# Shaping a minibinder for a Shewanella GreA/GreB family elongation factor

The binder covers a patch of strands and loops on a GreA/GreB family elongation factor from Shewanella, where acidic side chains lie among hydrophobic ones. All structures and binding effects described here are computed, not measured.

Target sequence: MLLDKAAIFAVISDQLRLLTQVAIAAANQAHETATHSETVARSKYETFGLEAAYLAHGQAQRVADCKAAEGMFDALKIRDFTENDAIDYGAVVIVCDCEERAQLLLIGPAAGGVRVKLPLSVAELPQELDELMVITPSSPLGSALMGRYQDDEVVIHICGEPKQYVVLWIG

Starting binder, 75 residues: SDGMTDEELLALFTRLVEQIRAKRGGKVTPAFQFYYALIREAQEFIASGSDDEEERERLRRRMRVLISWISKQVQ

The two are predicted to dock like this:
Amino acid sequence: MLLDKAAIFAVISDQLRLLTQVAIAAANQAHETATHSETVARSKYETFGLEAAYLAHGQAQRVADCKAAEGMFDALKIRDFTENDAIDYGAVVIVCDCEERAQLLLIGPAAGGVRVKLPLSVAELPQELDELMVITPSSPLGSALMGRYQDDEVVIHICGEPKQYVVLWIG
Amino acid sequence: SDGMTDEELLALFTRLVEQIRAKRGGKVTPAFQFYYALIREAQEFIASGSDDEEERERLRRRMRVLISWISKQVQ
């Protein structure tokens, strides 16, 4: 199988920049609401401004988190992995569960849960494996995959139930 | 499976893939495409008469892992 990893990372970076722009827009809206509400809140609605200020603070933190994720991905060295390499940051991994459902994953330093659709031009993959999800070692599956090799079996627990996977491919 | 010939191991793997596919209602998911690709690779290797022991052992190892994995799911 052939991967254009530079293109894959570019698709991920573009998505992260979009998420940052969305977070910035939300933060700007929350800030405008908090500023306006503080002026009004001197009377009956004093708690209104506090809630809006709290929301504005939360949105500012989200902007910082999104920008940090962009930076961590931009700094990650793009390299190819082979069947002889242990899974590490930047690896593209295909796993299969007990019901023969395959997932296309990238082990990232941040942005766990981000999903991107890959055009056929960036990867020679089965047609139904055109969505890539970023996972991190902070998740059960990401933690279980770190340091593993192609053909390894891993077991994680979700809501007390074991889930088993086999590593089909690393790239 | 260590005592099996390449042909015997491939036949076992092929049979198990067909069994689990039937159990899943005949669906050909992306996982099955990987199974079929491995079957094709092994068929081509055997047919070629190659003496590349490293490639032979790679293919046998992959089949053994997936035989073990699929066998758990068929039972």

The binder's first helix meets target C98 and E100. Its second sets P30 and F34 against the region around target P126, and its third lays W69 across the strands, with basic residues reaching target E83, D151 and E153. Residues below belong to the binder unless marked as the target's.

## F32Q + E54Q + S68R

What does F32Q + E54Q + S68R do to affinity? It raises predicted affinity greatly. On helix 3, S68 has no steady partner, whereas R68 forms a salt bridge with target E153, a plausible source of the gain, though no mutation is tested alone. Q32 only grazes target E100, where F32 rested, and position 54 stays out of contact. Target E100 also gains a hydrogen bond from Y35 and loses links to R24, T29 and A31. This variant becomes the current lead.

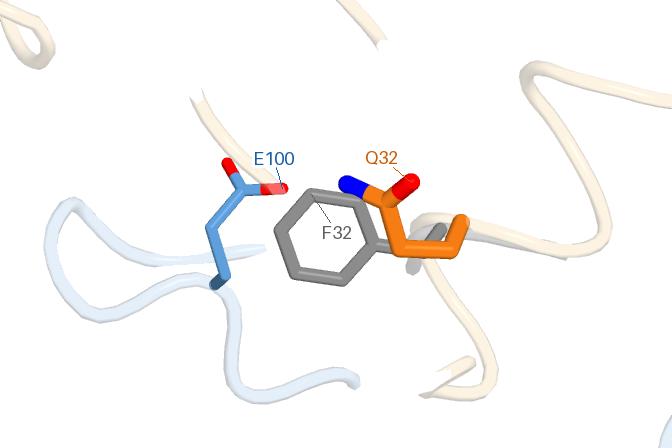
F32Q beside target E100, with the old side chain gray, the new one orange and target residues blue. Here and below, any dashes link polar atoms that lie close in one sampled model; the discussion ignores those that don't recur across predictions.

## I20Q + Q33M + R58L

Is I20Q + Q33M + R58L a good idea for binding? No, predicted binding drops sharply. Q20 trades packing against target E100 for a hydrogen bond, and M33 still rests on target P126. Uncharged L58 cannot keep arginine's salt bridge to target E83, which may be the main cost.

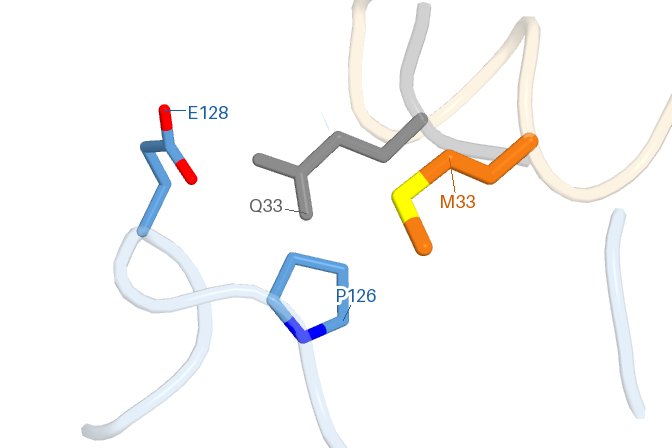
Q33M near target P126 and E128.

## I20R + V65K + W69R

Would I20R + V65K + W69R bind more weakly than the current lead, or more strongly? Much more weakly, the model predicts. R20 and K65 form salt bridges with target E100 and D152, but R69 covers far less of the strands than tryptophan, and the binder shifts. Matching charges apparently cannot replace that broad packing.

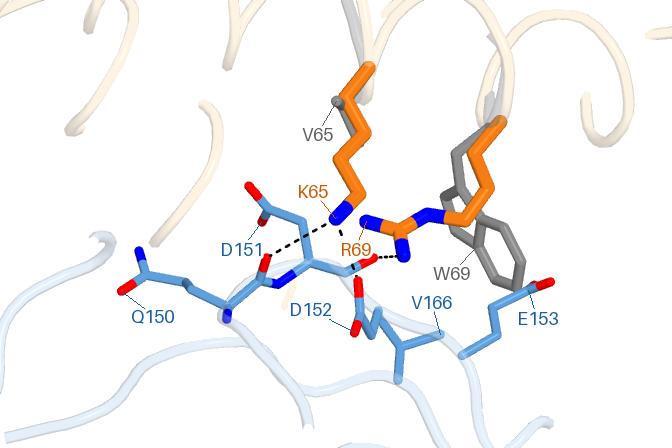
W69R and V65K near target D151, D152, E153 and V166, with the old binder laid onto the new pose.

## Q32N + R58K + L66P

With Q32N + R58K + L66P, is binding predicted to drop? Yes, steeply. The variant cannot be placed reliably, so contacts offer no explanation. L66 only brushes target L168, but proline there may disrupt helix 3.

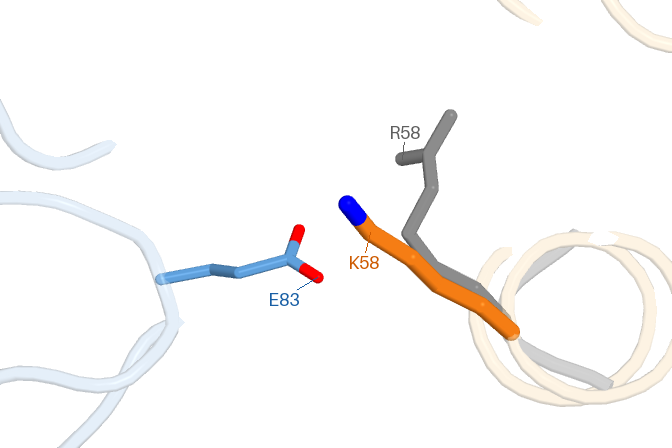
R58K beside target E83, with the variant laid onto the earlier pose.

## R68S + Q73R

What is the binding outcome of R68S + Q73R? A large predicted reduction. S68 gives up the salt bridge to target E153, while position 73 leaves target C98 to pair with target D151 in a different binding arrangement. This fits a useful role for R68, although Q73R could also be responsible.

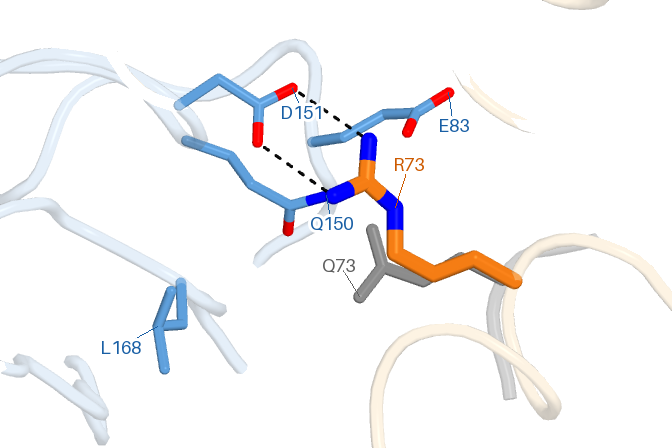
Q73R with target E83, Q150, D151 and L168, the old binder laid onto the new pose.

## R24F + Q32R + W69M

How does R24F + Q32R + W69M affect affinity? It lowers predicted affinity greatly. F24 loses arginine's hydrogen bond to the target C98 backbone and its salt bridge to target E99, and M69 spans less surface than tryptophan. A new salt bridge from R32 to target E100 seems insufficient compensation.

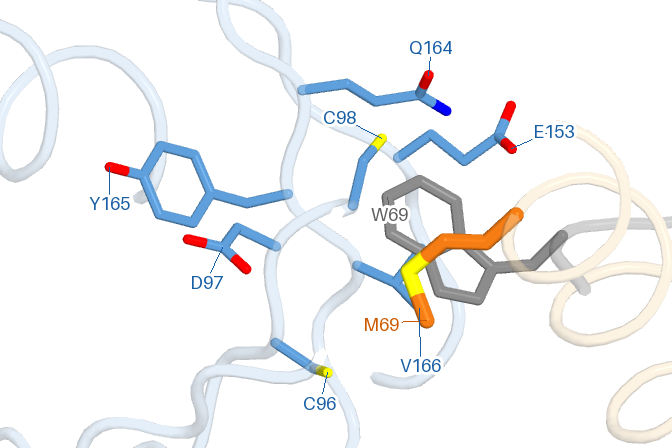
W69M among target C96, C98, E153 and V166.

## R61K + R68Y + K72R

Does R61K + R68Y + K72R help or hurt? It hurts predicted binding badly. In the current lead, R61 pairs with target D151, and R68 and K72 with target E153. Tyrosine removes one of those charges, but without a dependable model of the complex the cause stays open.

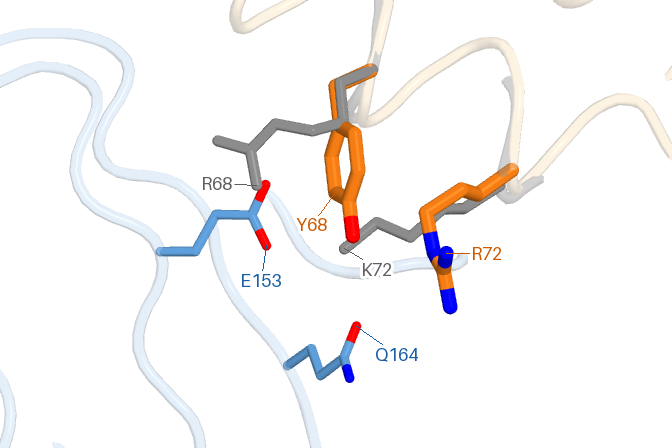
R68Y and K72R near target E153 and Q164, with the variant laid onto the earlier pose.

## A31K + W69Y

Would A31K + W69Y be weaker or stronger? It is predicted to be far weaker, and its position on the target is uncertain. Small A31 on helix 2 lies close to target C96, E100, A102 and L168, so lysine may not fit. Tyrosine may also fall short of tryptophan's reach across the strands.

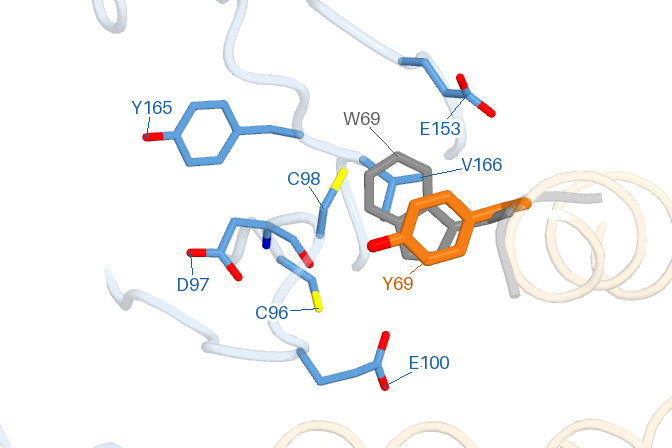
W69Y near target D97, C98, E153 and V166, with the variant laid onto the earlier pose.

## P30Y + R62S

Suppose P30Y + R62S is introduced: is binding expected to fall? Yes, by a wide margin. P30 nestles against target P126, E128 and L129, and R62 pairs with target D151. No trustworthy arrangement emerges for the variant, so crowding by tyrosine and the loss of charge are only possible causes.

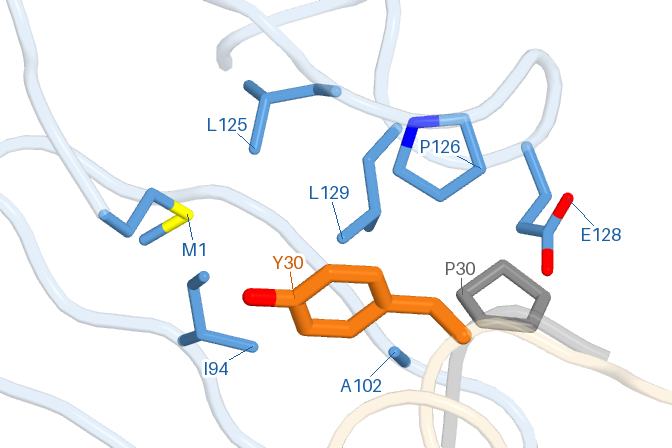
P30Y near target P126, E128 and L129.

## R24W + R68M + W69F

What comes of R24W + R68M + W69F? A large fall in computed binding. F69 touches the same target residues as W69, but W24 keeps only packing, against target E99 and E100, and M68 loses the bridge to target E153. Removing these arginines from an acidic interface may matter more than shrinking the ring.

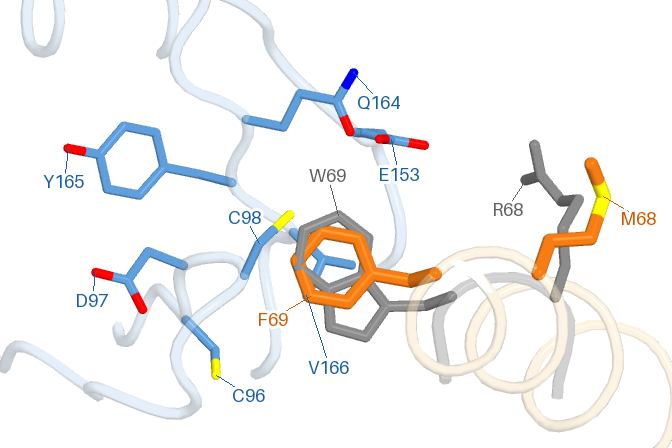
W69F and R68M near target C98, E153, Y165 and V166.

## A31H + Y35K

What does A31H + Y35K do to affinity? It lowers it sharply in the model, which finds no convincing placement. Histidine may crowd the space around A31, while Y35K removes a ring that lies against target E100 and hydrogen-bonds to it.

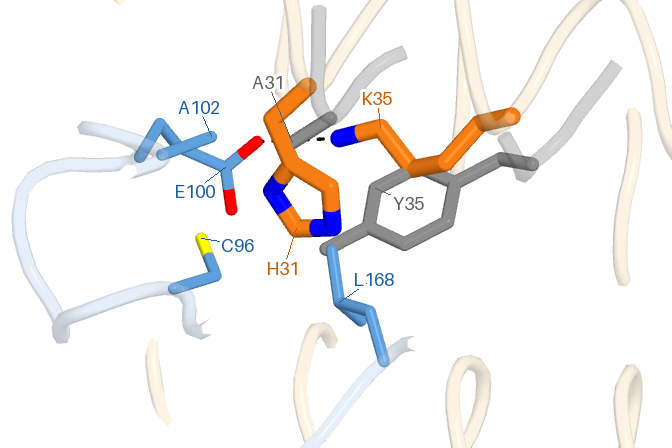
A31H and Y35K near target C96, E100, A102 and L168.

## Q33L + Y35K

Is Q33L + Y35K a good move or a bad one? Predicted binding drops, though less steeply than in the previous trial. L33 keeps the contact with target P126, but F34 loses it. K35 forms a salt bridge with target E100, which may be a poor trade for tyrosine's packing and hydrogen bond.

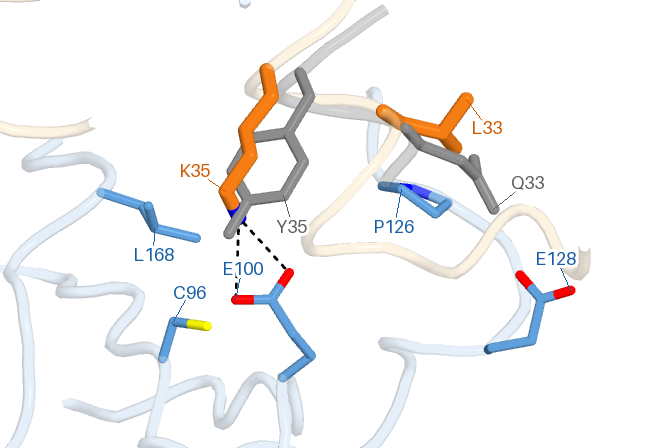
Y35K and Q33L near target E100, P126 and L168.

## V65A + L66H

Would V65A + L66H weaken or strengthen binding? It is predicted to strengthen it greatly. On helix 3, A65 withdraws from target D151, and H66 takes over that packing and adds a hydrogen bond, where leucine merely skimmed target L168. A polar ring plausibly suits aspartate better than valine does, though the two mutations are not separated. Elsewhere, T29 replaces Y35 at target E100, A31 settles against target C96, and F34 leaves target L168. This variant is now the current lead.

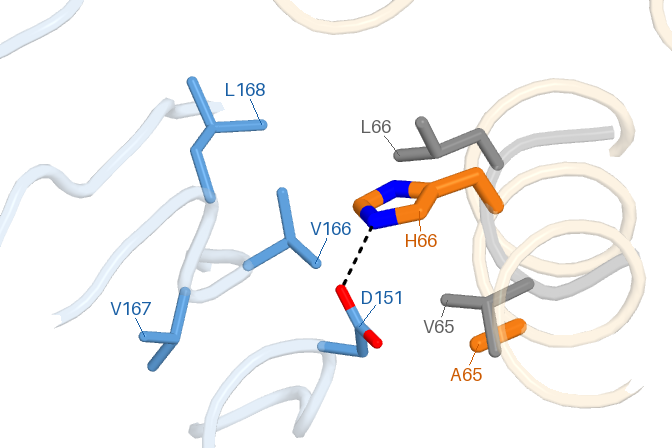
L66H and V65A near target D151, V166, V167 and L168.

## T29F + P30I + Y35K

If T29F + P30I + Y35K is added, is binding predicted to drop? Yes, heavily. In the loop before helix 2, F29 loses threonine's hydrogen bond to target E100, and neighbouring I30 lacks proline's contact with target E128. K35 leaves target L168 for a salt bridge with target E100, which apparently cannot offset these losses.

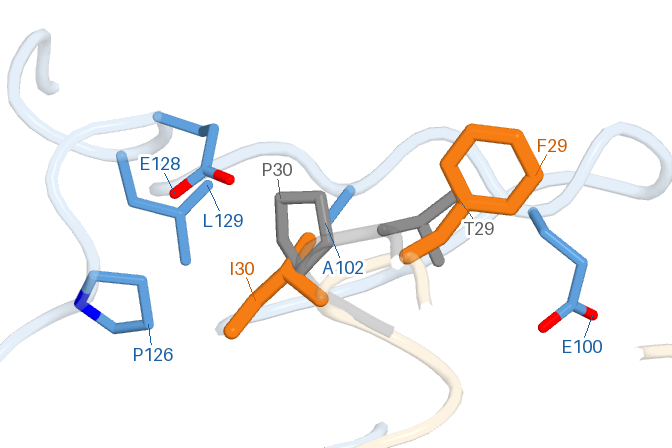
P30I and T29F near target E100, P126, E128 and L129.

## Q32H + F34Y + W69N

How does binding fare with Q32H + F34Y + W69N? The model gives a large reduction. H32 loses the hydrogen bond that Q32 now makes to target E100, and N69 reaches only target C98 and V166. Y34 keeps phenylalanine's partners and adds target L168, so the other two mutations look the likelier causes.

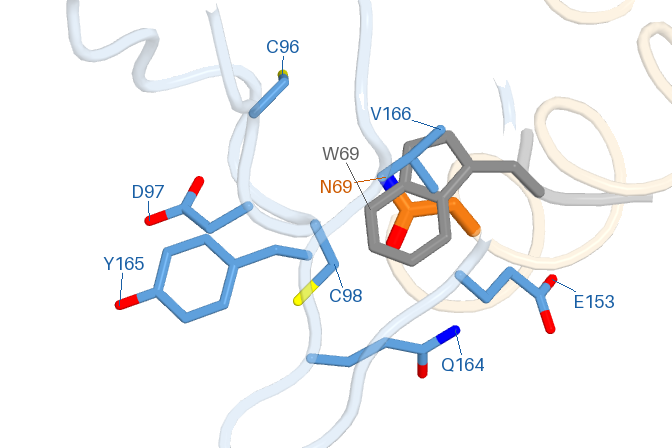
W69N near target C98, E153, Y165 and V166.

## Y35L + R58L + A65K

What does Y35L + R58L + A65K do to affinity? It lowers predicted affinity greatly. L35 loses touch with target L168, and both L58 and R61 are left without salt bridges to target E83. K65 pairs with target D152, but that seems too little to make up for them.

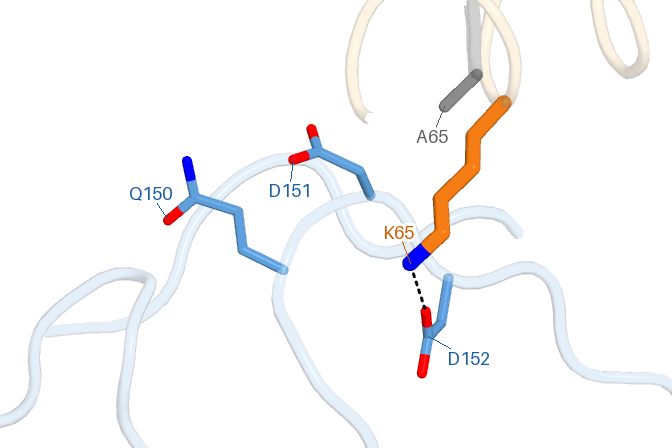
A65K near target Q150, D151 and D152.

## What does this target want from a binder?

The best design carries F32Q + E54Q + V65A + L66H + S68R. It is predicted to bind far better than the start, with a confidently modelled interface.

Final sequence: SDGMTDEELLALFTRLVEQIRAKRGGKVTPAQQFYYALIREAQEFIASGSDDEQERERLRRRMRAHIRWISKQVQ

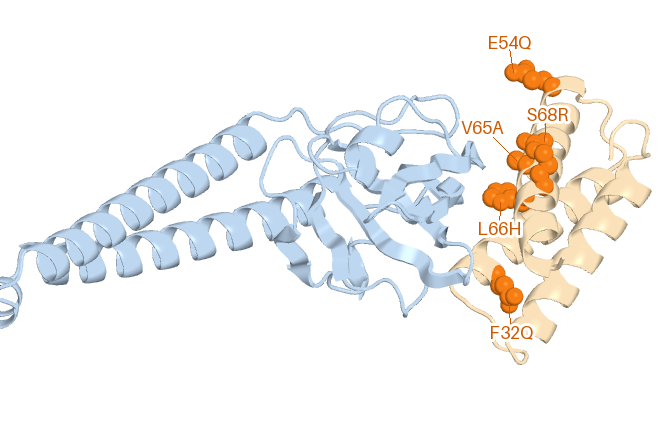
The whole final complex, with the target pale blue, the binder pale orange and side chains that differ from the start as orange spheres.

Because mutations always come in groups, preferences at single positions are inferences. The predictions favor a packed centre: broad W69 across the strands, aromatic F34 against target I94, P126 and W169, Y35 by target L168, and compact P30 and A31.

Around it they favor basic side chains, with R58 and R61 at target E83, R62 at target D151 and K72 at target E153. R68 arrives with a large predicted gain, although its salt bridge does not persist in the final model. Hydrogen bonds complete the interface: R24 to the target C98 backbone, T29 and Q32 to target E100, and H66, beside a small A65, to target D151.

The predictions disfavor variants that shrink W69, enlarge positions 30 or 31, replace Y35, put proline in helix 3, or swap interface arginines for hydrophobic residues. Even on this acidic surface, they tend to favor keeping existing packing over trading it for another salt bridge.